# Fitting a minibinder to SurE

The starting design is a 70-residue minibinder, built from strands and a helix, with no well-defined position on its target, the 5'-nucleotidase SurE from Psychromonas ingrahamii. All structures and binding effects here are computed, not measured in a laboratory.

Target sequence: MTLLISNDDGVYAPGLNALYHALKDLADVKVVAPDRNHSGASNALTLENPLRLQYLDNGFIAVSGTPTDCVHLALNKICITVPKLVVSGINHGANMGDDVLYSGTVAAAMEGRFLGLPAIAISLAGQTHFESAAFYAKQLVGKLLASPLSTDQVLNVNVPDLPLAQIKGIKITRLGKRHKAEMIEKSVDPRGKEIFWVGPPGKIAEAGDGTDFHAIENGYVSITPLKIDLTATEQLSDLTKWLDK

Starting binder: MKEKRYKIKLKWRTDDFEISFSDTVDEEQFKFILEYYKLKKPKNKKSGKLYRKIKEKYGSKEIYLDYKEL

Structure prediction before any mutation:
């Protein structure tokens, strides 16, 4: 029984190591991860350049590609037997709300969908308590191996950056929303030339009860099931009525 | 034309948890590790020990990197 582990932060990141050590007792683990952080391109397959592999001393495989490339290559060329589960993480930083659309952590998990594999993405909402996220990763992966879920969803898990004893439990959540950020600020440097600052993401706009943001703020692990099929099936009838008006 | 390689040992530690690994990396991978962990290597040093401590709301984390150019 083989688990495939990948991530967004790269093969040397502490979250990947924490995830490996938590899961290695559950099954045989193959770790295939980017050789560096590929911000802004994490969701793409590399089509125009060859991918390079490097086998590290610890048995991890580094790939000169995106998180999606890592999982794609691993499932098609590296794994001798088809893995039972794709596990992506542990990401340094949360992936909640609209951010999931841009997440390499989520994208890596989603890539397992092409082979009908269950998948889970795990993020720490901070930079410190990877042991807490690793504990919940082990519990959830163990449960998925014992009682598999439908492969039409990916579990998006966010863990508060708290010591394990301070985490209150688990909530099943929906995605929250962020306010629109001011992404560019115009300014002038000391020489009088125009410069532009790229601003941070917007503040949280929708964090009501039941959202991923609300769970994290209140010290709960958030599990959000994400659809693979983007069709808004419940809207087909209303859209037909709109078009016929 | 030989690519520079480095023997490294990295330790990442919090109050309750520690991760470590050793590896032999090329120069590009070494630069990535330095950038990721926000470590600064003195110019013209082929070996050394780098350290960084980061204080957080609920504790601290420490990063140690030993390196040697091969």
């Amino acid at each position: 029984m083989t688990l495939l582990i990948s991530n967004d932060d790269g093969v040397y990141a502490p979250g990947l190591n924490a995830l490996y050590h938590a899961l290695k007792d559950l099954a045989d683990v193959k770790v295939v991860a980017p050789d560096r952080n590929h911000s802004g391109a994490s969701n793409a397959l590399t089509l125009e350049n060859p991918l390079r592999l490097q086998y590290l001393d610890n048995g991890f495989i580094a790939v000169s590609g995106t998180p999606t490339d890592c999982v794609h290559l691993a499932l098609n060329k590296i794994c001798i037997t088809v893995p039972k589960l794709v596990v992506s993480g542990i990401n340094h930083g949360a992936n909640m709300g609209d951010d999931v659309l841009y997440s390499g952590t989520v994208a890596a998990a989603m890539e397992g969908r092409f082979l009908g594999l269950p998948a889970i993405a795990i993020s720490l909402a901070g930079q410190t308590h990877f042991e807490s996220a690793a504990f919940y990763a082990k519990q959830l992966v163990g449960k998925l191996l014992a009682s598999p879920l439908s492969t039409d969803q990916v579990l998006n898990v966010n863990v508060p950056d708290l010591p394990l004893a301070q985490i209150k439990g688990i909530k099943i959540t929906r995605l929250g929303k962020r306010h629109k950020a001011e992404m560019i600020e115009k300014s002038v440097d000391p020489r009088g030339k125009e410069i532009f600052w790229v601003g941070p993401p917007g503040k949280i706009a929708e964090a009501g009860d039941g959202t991923d943001f609300h769970a994290i703020e209140n010290g709960y692990v958030s599990i959000t099931p994400l659809k693979i099929d983007l069709t808004a099936t419940e809207q087909l009838s209303d859209l037909t009525k709109w078009l016929d008006k | 034309m030989k690519e520079k390689r480095y023997k490294i040992k990295l330790k990442w530690r919090t109050d309750d948890f520690e991760i470590s690994f050793s590896d032999t990396v090329d120069e590009e991978q070494f630069k990535f590790i330095l950038e990721y962990y926000k470590l600064k290597k003195p110019k013209n040093k082929k070996s050394g020990k780098l350290y960084r401590k980061i204080k957080e709301k609920y504790g601290s984390k420490e990063i140690y990197l030993d390196y040697k150019e091969l």

Each candidate is made from, and compared with, the parent sequence, meaning the best design so far. Mutations always belong to the binder.

## The binder's strands and helix

The first candidate changes Trp12 to Tyr in strand 1, Asp23 to Asn in strand 2, and Glu28 to Asp and Tyr37 to Val in the helix. None of the original residues has a reliable partner. The modelled interaction gets weaker, and placement stays too uncertain to say why.

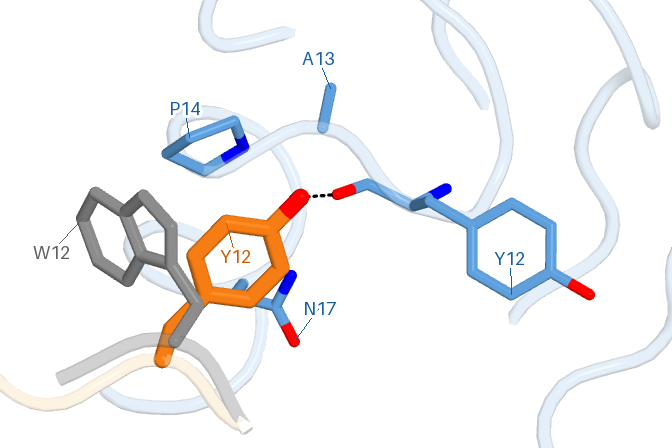
Trp12 to Tyr, with the parent overlaid on the new pose, shows the old side chain in gray, the new in orange, and target Tyr12, Ala13, Pro14 and Asn17 in blue. These views use one predicted model apiece and draw its polar contacts as dashes; the text counts only contacts that most of the models share.

Strand 2 next takes Ile19 to Leu, Phe21 to Trp, Ser22 to Lys and Asp23 to His. Predicted binding is about the same, still without a settled position, so the parent sequence stays.

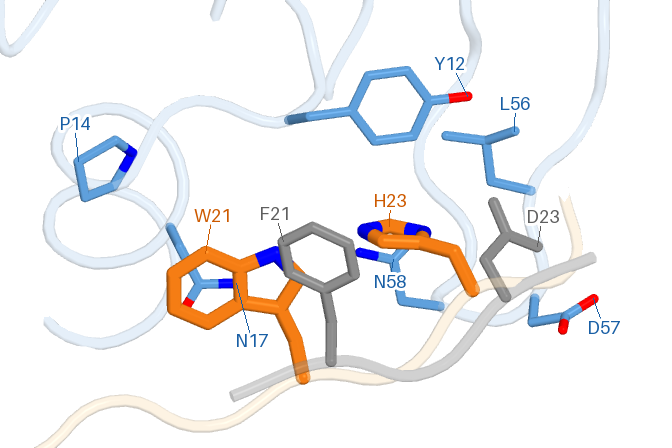
Asp23 to His and Phe21 to Trp appear with target Tyr12, Asn17, Leu56 and Asp57.

Ile19 to Gln comes with three helix mutations: Phe32 to Ser, Ile33 to Asp and Tyr37 to Ile. This weakens the modelled interaction. Losing hydrophobic surface may hurt, though no dependable contacts confirm it.

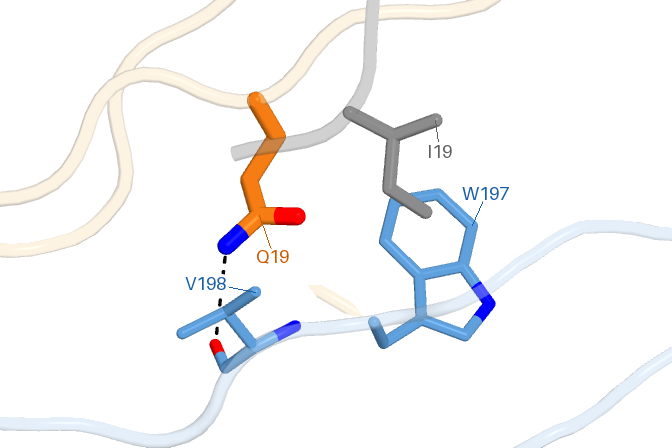
Ile19 to Gln is drawn with target Trp197 and Val198, the parent overlaid on the new pose.

Another candidate combines Thr14 to Tyr in strand 1, Asp16 to Asn in the following loop, and Tyr36 to His in the helix. The computed interaction is weaker, with no trustworthy pose to explain it.

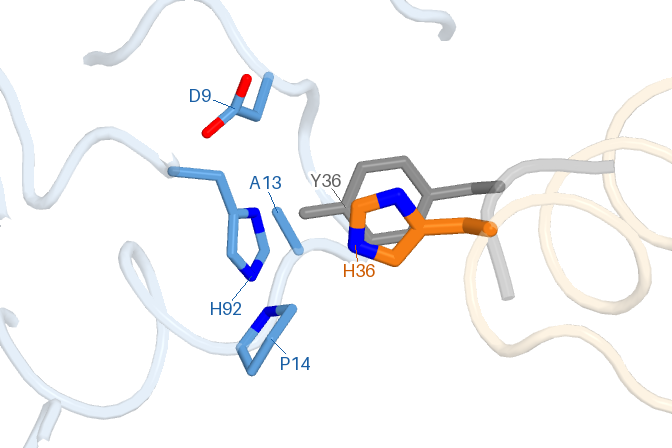
Tyr36 to His is shown with target Asp9, Ala13, Pro14 and His92.

Asp23 to Thr, alone, swaps a negative charge for a small, branched polar group. Modelled binding weakens and the binder remains unplaced, so simply removing this charge is not enough.

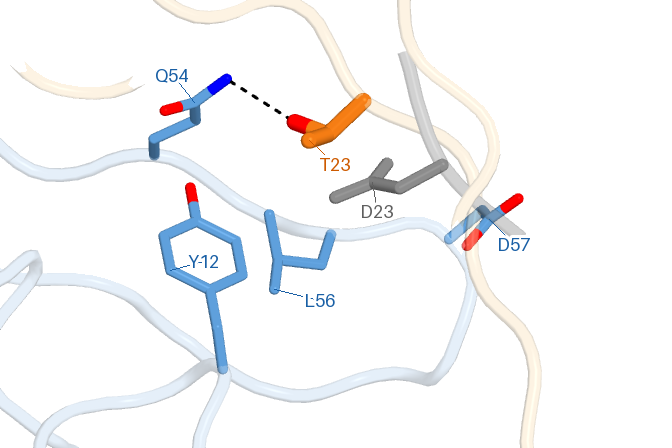
Asp23 to Thr appears with target Tyr12, Gln54, Leu56 and Asp57.

Asp23 to Arg reverses that charge, alongside Gln29 to Tyr and Phe32 to His in the helix and Glu56 to Thr in strand 3. The predicted interaction loses strength, and its geometry is still unresolved.

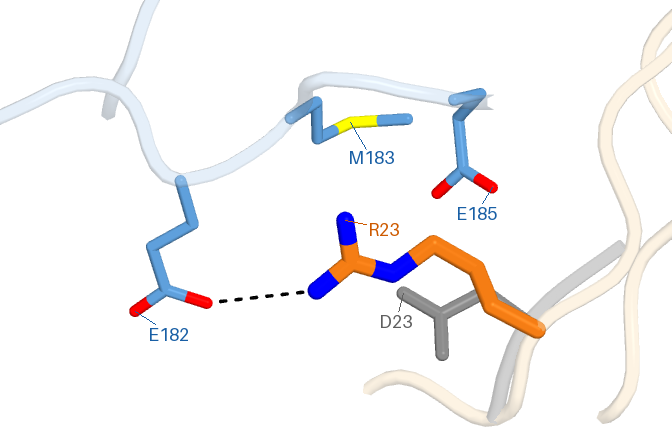
Asp23 to Arg is drawn with target Glu182, Met183 and Glu185, the parent overlaid on the new pose.

Next come Asp23 to Ser, Gln29 to Asp and, in strand 3, Ser47 to Lys and Glu56 to Gly. The result is a weaker modelled interaction, with no firm contacts to interpret.

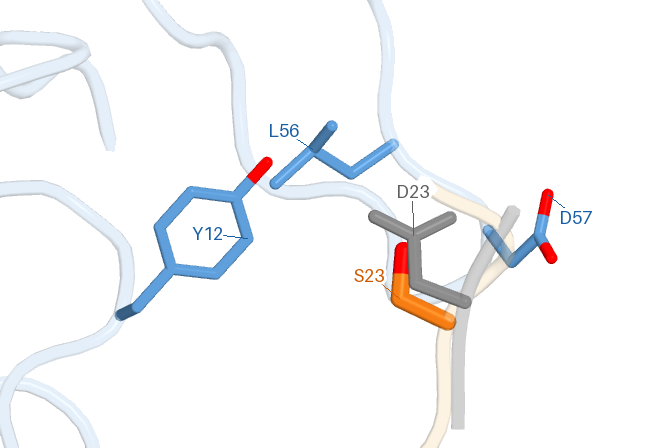
Asp23 to Ser is shown with target Tyr12, Leu56 and Asp57.

Trp12 to Met, Phe21 to Val and Tyr37 to Val each remove an aromatic side chain, and Asp23 to Asn accompanies them. Computed binding gets weaker. Reduced packing surface is a possible cause, but the placement remains doubtful.

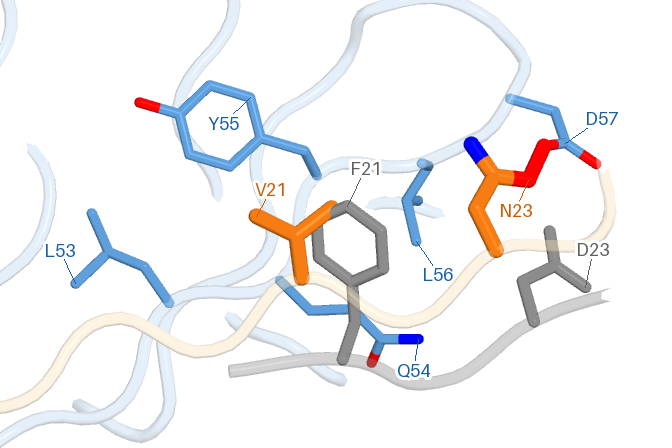
Asp23 to Asn and Phe21 to Val appear with target Leu53 through Asp57, the parent overlaid on the new pose.

Thr14 to Leu, alone, replaces a small polar residue that has no established partner. The modelled interaction becomes far stronger, and this is the new parent sequence. The binder now has a defined position, with its Leu14 resting against target loop residues Thr128 and His129. Leucine's longer nonpolar side chain probably supplies a foothold that helps the rest settle.

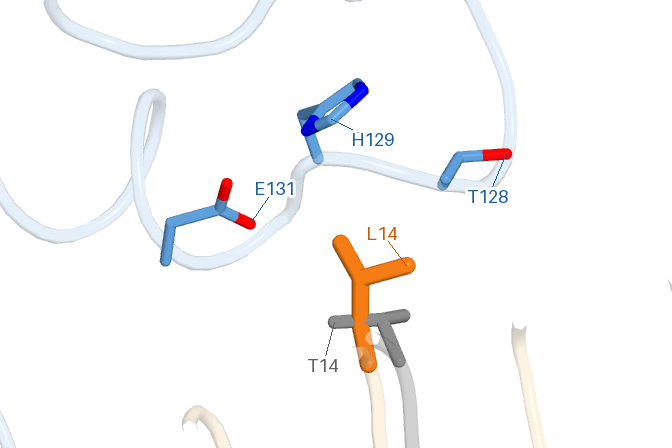
Thr14 to Leu is shown with target Thr128, His129 and Glu131.

## Strand 2 and the surface around target Tyr12

The next candidate carries Ile19 to Thr, Ile33 to Met and, in strand 4, Lys61 to Ser. In the parent, Ile19 lies against target Pro14, Asn17 and Ala18, and Ile33 against target Tyr12. Binder Lys61 touches target Thr128 and hydrogen-bonds to the backbone of target Gln127. Predicted binding is far weaker, and the defined pose disappears. Shortening two contacting side chains may loosen separate patches at once, though no mutation can be singled out.

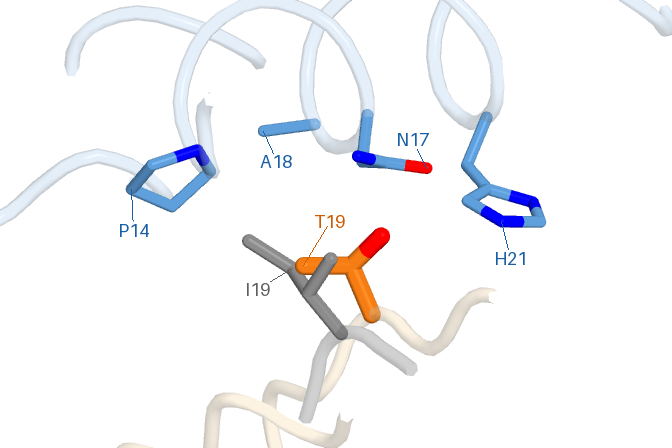
Ile19 to Thr appears with target Pro14, Asn17, Ala18 and His21.

Ile19 to Tyr puts a ring at the same site, together with Phe21 to Leu and Gln29 to Ile. The parent's Phe21 contacts target Tyr12, and its Gln29 hydrogen-bonds to target Gln54. The modelled interaction weakens sharply. The new Tyr19 bonds to the backbone of target Tyr12 but loses target Ala18. Binder Leu21 still meets target Tyr12, while Ile29 trades its hydrogen bond for packing against target Tyr12 and Asp35. Elsewhere, binder Phe17 leaves target Phe130 and binder Tyr36 leaves target His92, suggesting that the combination shifts the wider fit.

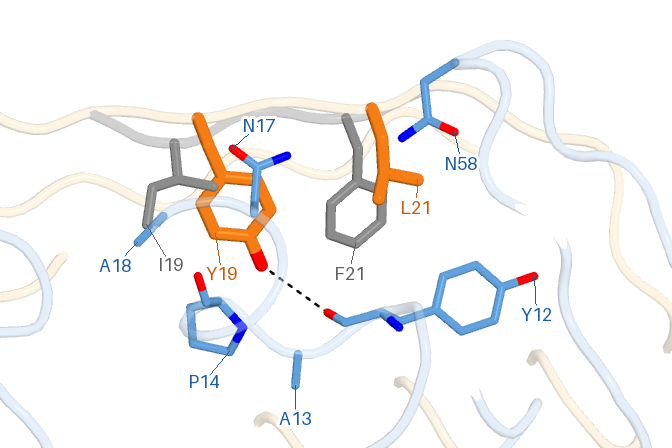
Ile19 to Tyr and Phe21 to Leu are drawn with target Tyr12, Pro14, Asn17 and Ala18.

Ser22 to Val, Ile33 to Met and Glu56 to Met come next. Binder Ser22 only grazes target Asp57, Ile33 leans on target Tyr12, and Glu56 packs against and hydrogen-bonds to target Thr128. The computed interaction gets much weaker, and the binder can no longer be placed reliably. Ile33 to Met is shared by both candidates that lose the pose, making it a suspect, but removing the polar group at 56 could also matter.

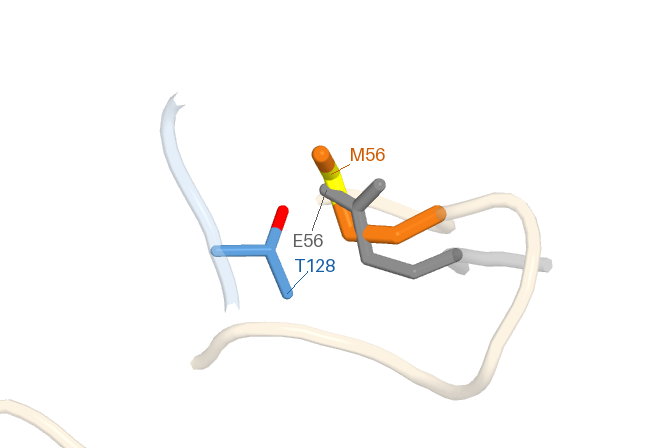
Glu56 to Met is shown with target Thr128.

## The binder helix and the target loops

This candidate combines Leu14 to Asn, Phe32 to Asn and Tyr36 to Phe. Beforehand, binder Leu14 contacts target Thr128 and His129, and Phe32 covers target Arg36 and Asn37. Binder Tyr36 lies against target Ala13, Pro14 and His92, hydrogen-bonding to the histidine. Modelled binding comes out weaker. The new Asn14 bonds to target Glu131 and the backbone of target Thr128, but Asn32 keeps only target Arg36, and Phe36 packs without a hydroxyl to bond through. Binder Asp16 and Glu56 also approach target Glu131 and Asp161, respectively. Lost contacts and repulsion between these acids may outweigh the new bonds.

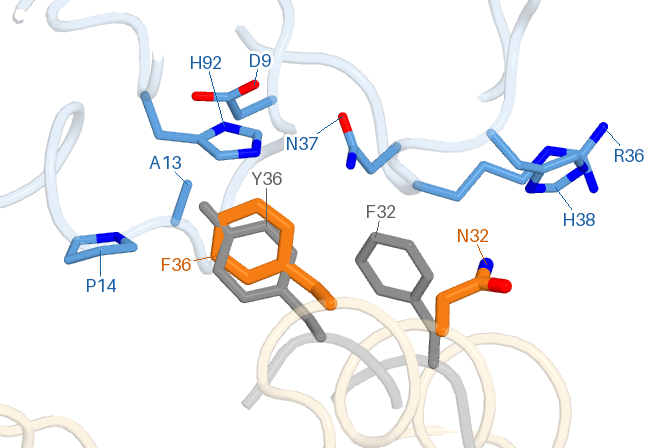
Tyr36 to Phe and Phe32 to Asn appear with target Asp9, Pro14, Arg36, Asn37 and His92.

Now take Asp23 to Ser, Gln29 to Asp, Phe32 to Tyr and Lys61 to Leu. The parent's Asp23 bonds to target Tyr12 and touches target Leu56, close to the negative charge of target Asp57. Its Gln29 bonds to target Gln54, Phe32 covers target Arg36 and Asn37, and Lys61 meets target Gln127 and Thr128. The modelled interaction gets far stronger, and all four mutations enter the parent sequence.

Binder Ser23 now bonds to the backbone of target Asp57, while Asp29 hydrogen-bonds to target Tyr12 and forms a salt bridge with target Arg36. Binder Tyr32 packs against both of those residues and bonds to the backbone of target Asn37, and binder Leu61 rests on target Thr128 and Phe130. Better charge matching and added packing plausibly share the credit. The same mutations at 23 and 29 appeared in an earlier candidate with weaker predicted binding, so context seems to matter.

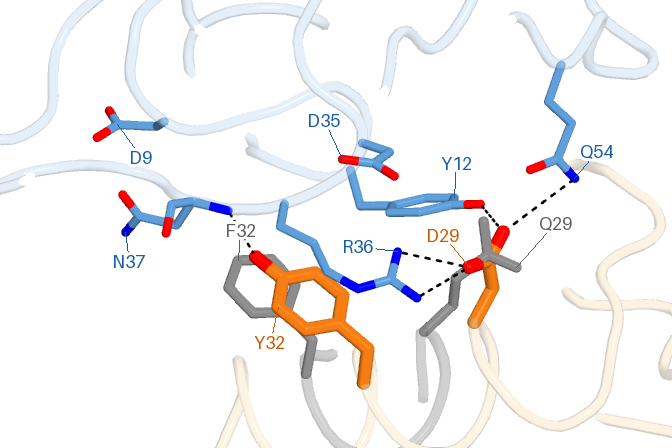
Phe32 to Tyr and Gln29 to Asp are drawn with target Tyr12, Arg36, Asn37 and Gln54.

Ser20 to Thr, Tyr37 to His, Glu56 to Gly and Glu62 to Asp follow. Binder Ser20 has a backbone hydrogen bond with target His21, and Tyr37 touches target Pro14 while bonding to the backbone of target Tyr12. Binder Glu56 lies along target Gln127 and Thr128, whereas Glu62 has no consistent partner. The predicted interaction weakens. The new His37 keeps the backbone bond but exchanges target Pro14 for packing on target Tyr12. Binder Thr20 and Gly56 scarcely reach the target, Asp62 remains unengaged, and Ser23 loses its hydrogen bond. These losses probably outweigh extra packing by binder Trp12 and Phe17.

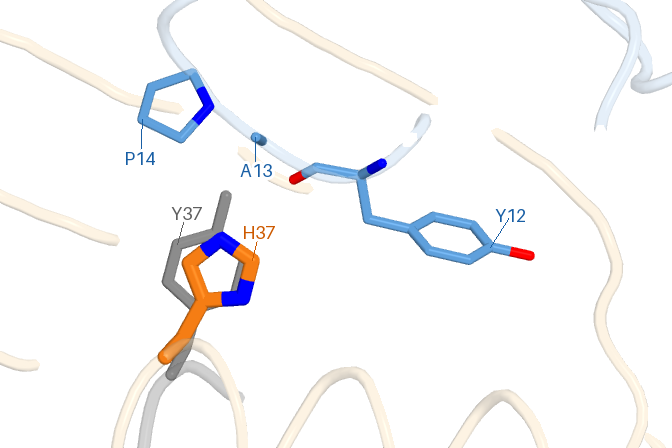
Tyr37 to His is shown with target Tyr12, Ala13 and Pro14.

## The binder turn beside target Glu131

Leu14 to Asn is tried again, with Phe17 to Met and Glu28 to Asp. In the parent, Leu14 touches target Thr128 and His129, Phe17 touches target Glu131, and Glu28 forms a salt bridge with target Arg36. The modelled interaction gets slightly stronger, and the mutations are kept. Binder Asn14 again bonds to target Glu131 and the backbone of target Thr128, while the flexible Met17 reaches target Phe130 as well as Glu131. However, binder Asp28 only brushes target Arg36, binder Ser20 loses its backbone bond, and binder Asp16 nears the like charge of target Glu131. These trade-offs may explain why the gain is small.

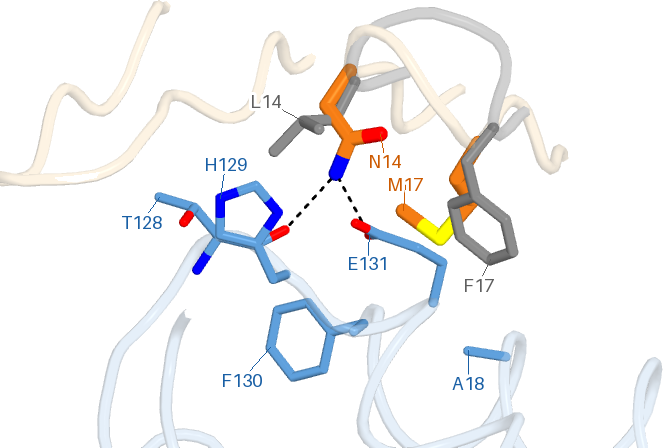
Leu14 to Asn and Phe17 to Met appear with target Thr128, His129, Phe130 and Glu131.

## The interface as a whole

That candidate is the best overall, with a confidently predicted interface and a far stronger modelled interaction than the starting design.

Final binder: MKEKRYKIKLKWRNDDMEISFSSTVDEDDFKYILEYYKLKKPKNKKSGKLYRKIKEKYGSLEIYLDYKEL

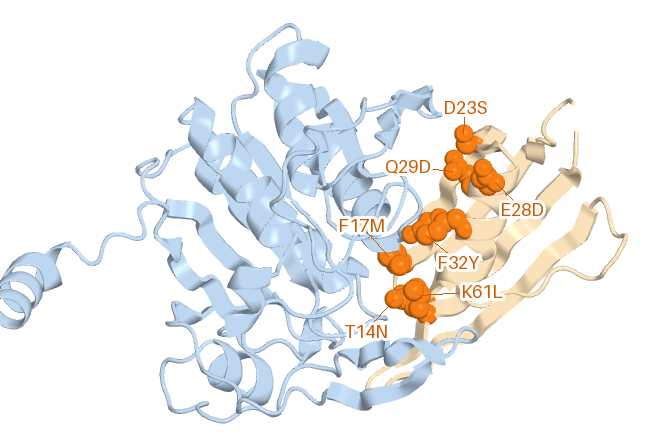
The final complex shows the target in pale blue, the binder in pale orange, and side chains that differ from the start as orange spheres.

The predictions favor surrounding target Tyr12 with hydrophobic and aromatic side chains, here binder Phe21, Val25, Tyr32 and Ile33, with Tyr37 bonding to its backbone. Binder Trp12 and Ile19 extend that packing along target Ala13 to His21. Nearby, the favored combination has an acid at binder 29 facing target Arg36 and a small, neutral hydrogen-bonding residue at 23 facing target Asp57.

Along target Gln127 to Glu131, the models favor nonpolar side chains at binder 17 and 61. Binder 14 can pack, as leucine does in the only gain traced to a single mutation, or hydrogen-bond, as asparagine does in suitable company.

The predictions argue against replacing binder Ile19, Ile33, Tyr37 or Glu56, or removing the ring at 32, although that evidence comes entirely from combined mutations. They also suggest caution with acids facing target Asp57, Glu131 or Asp161, even though the best design tolerates them near the latter two.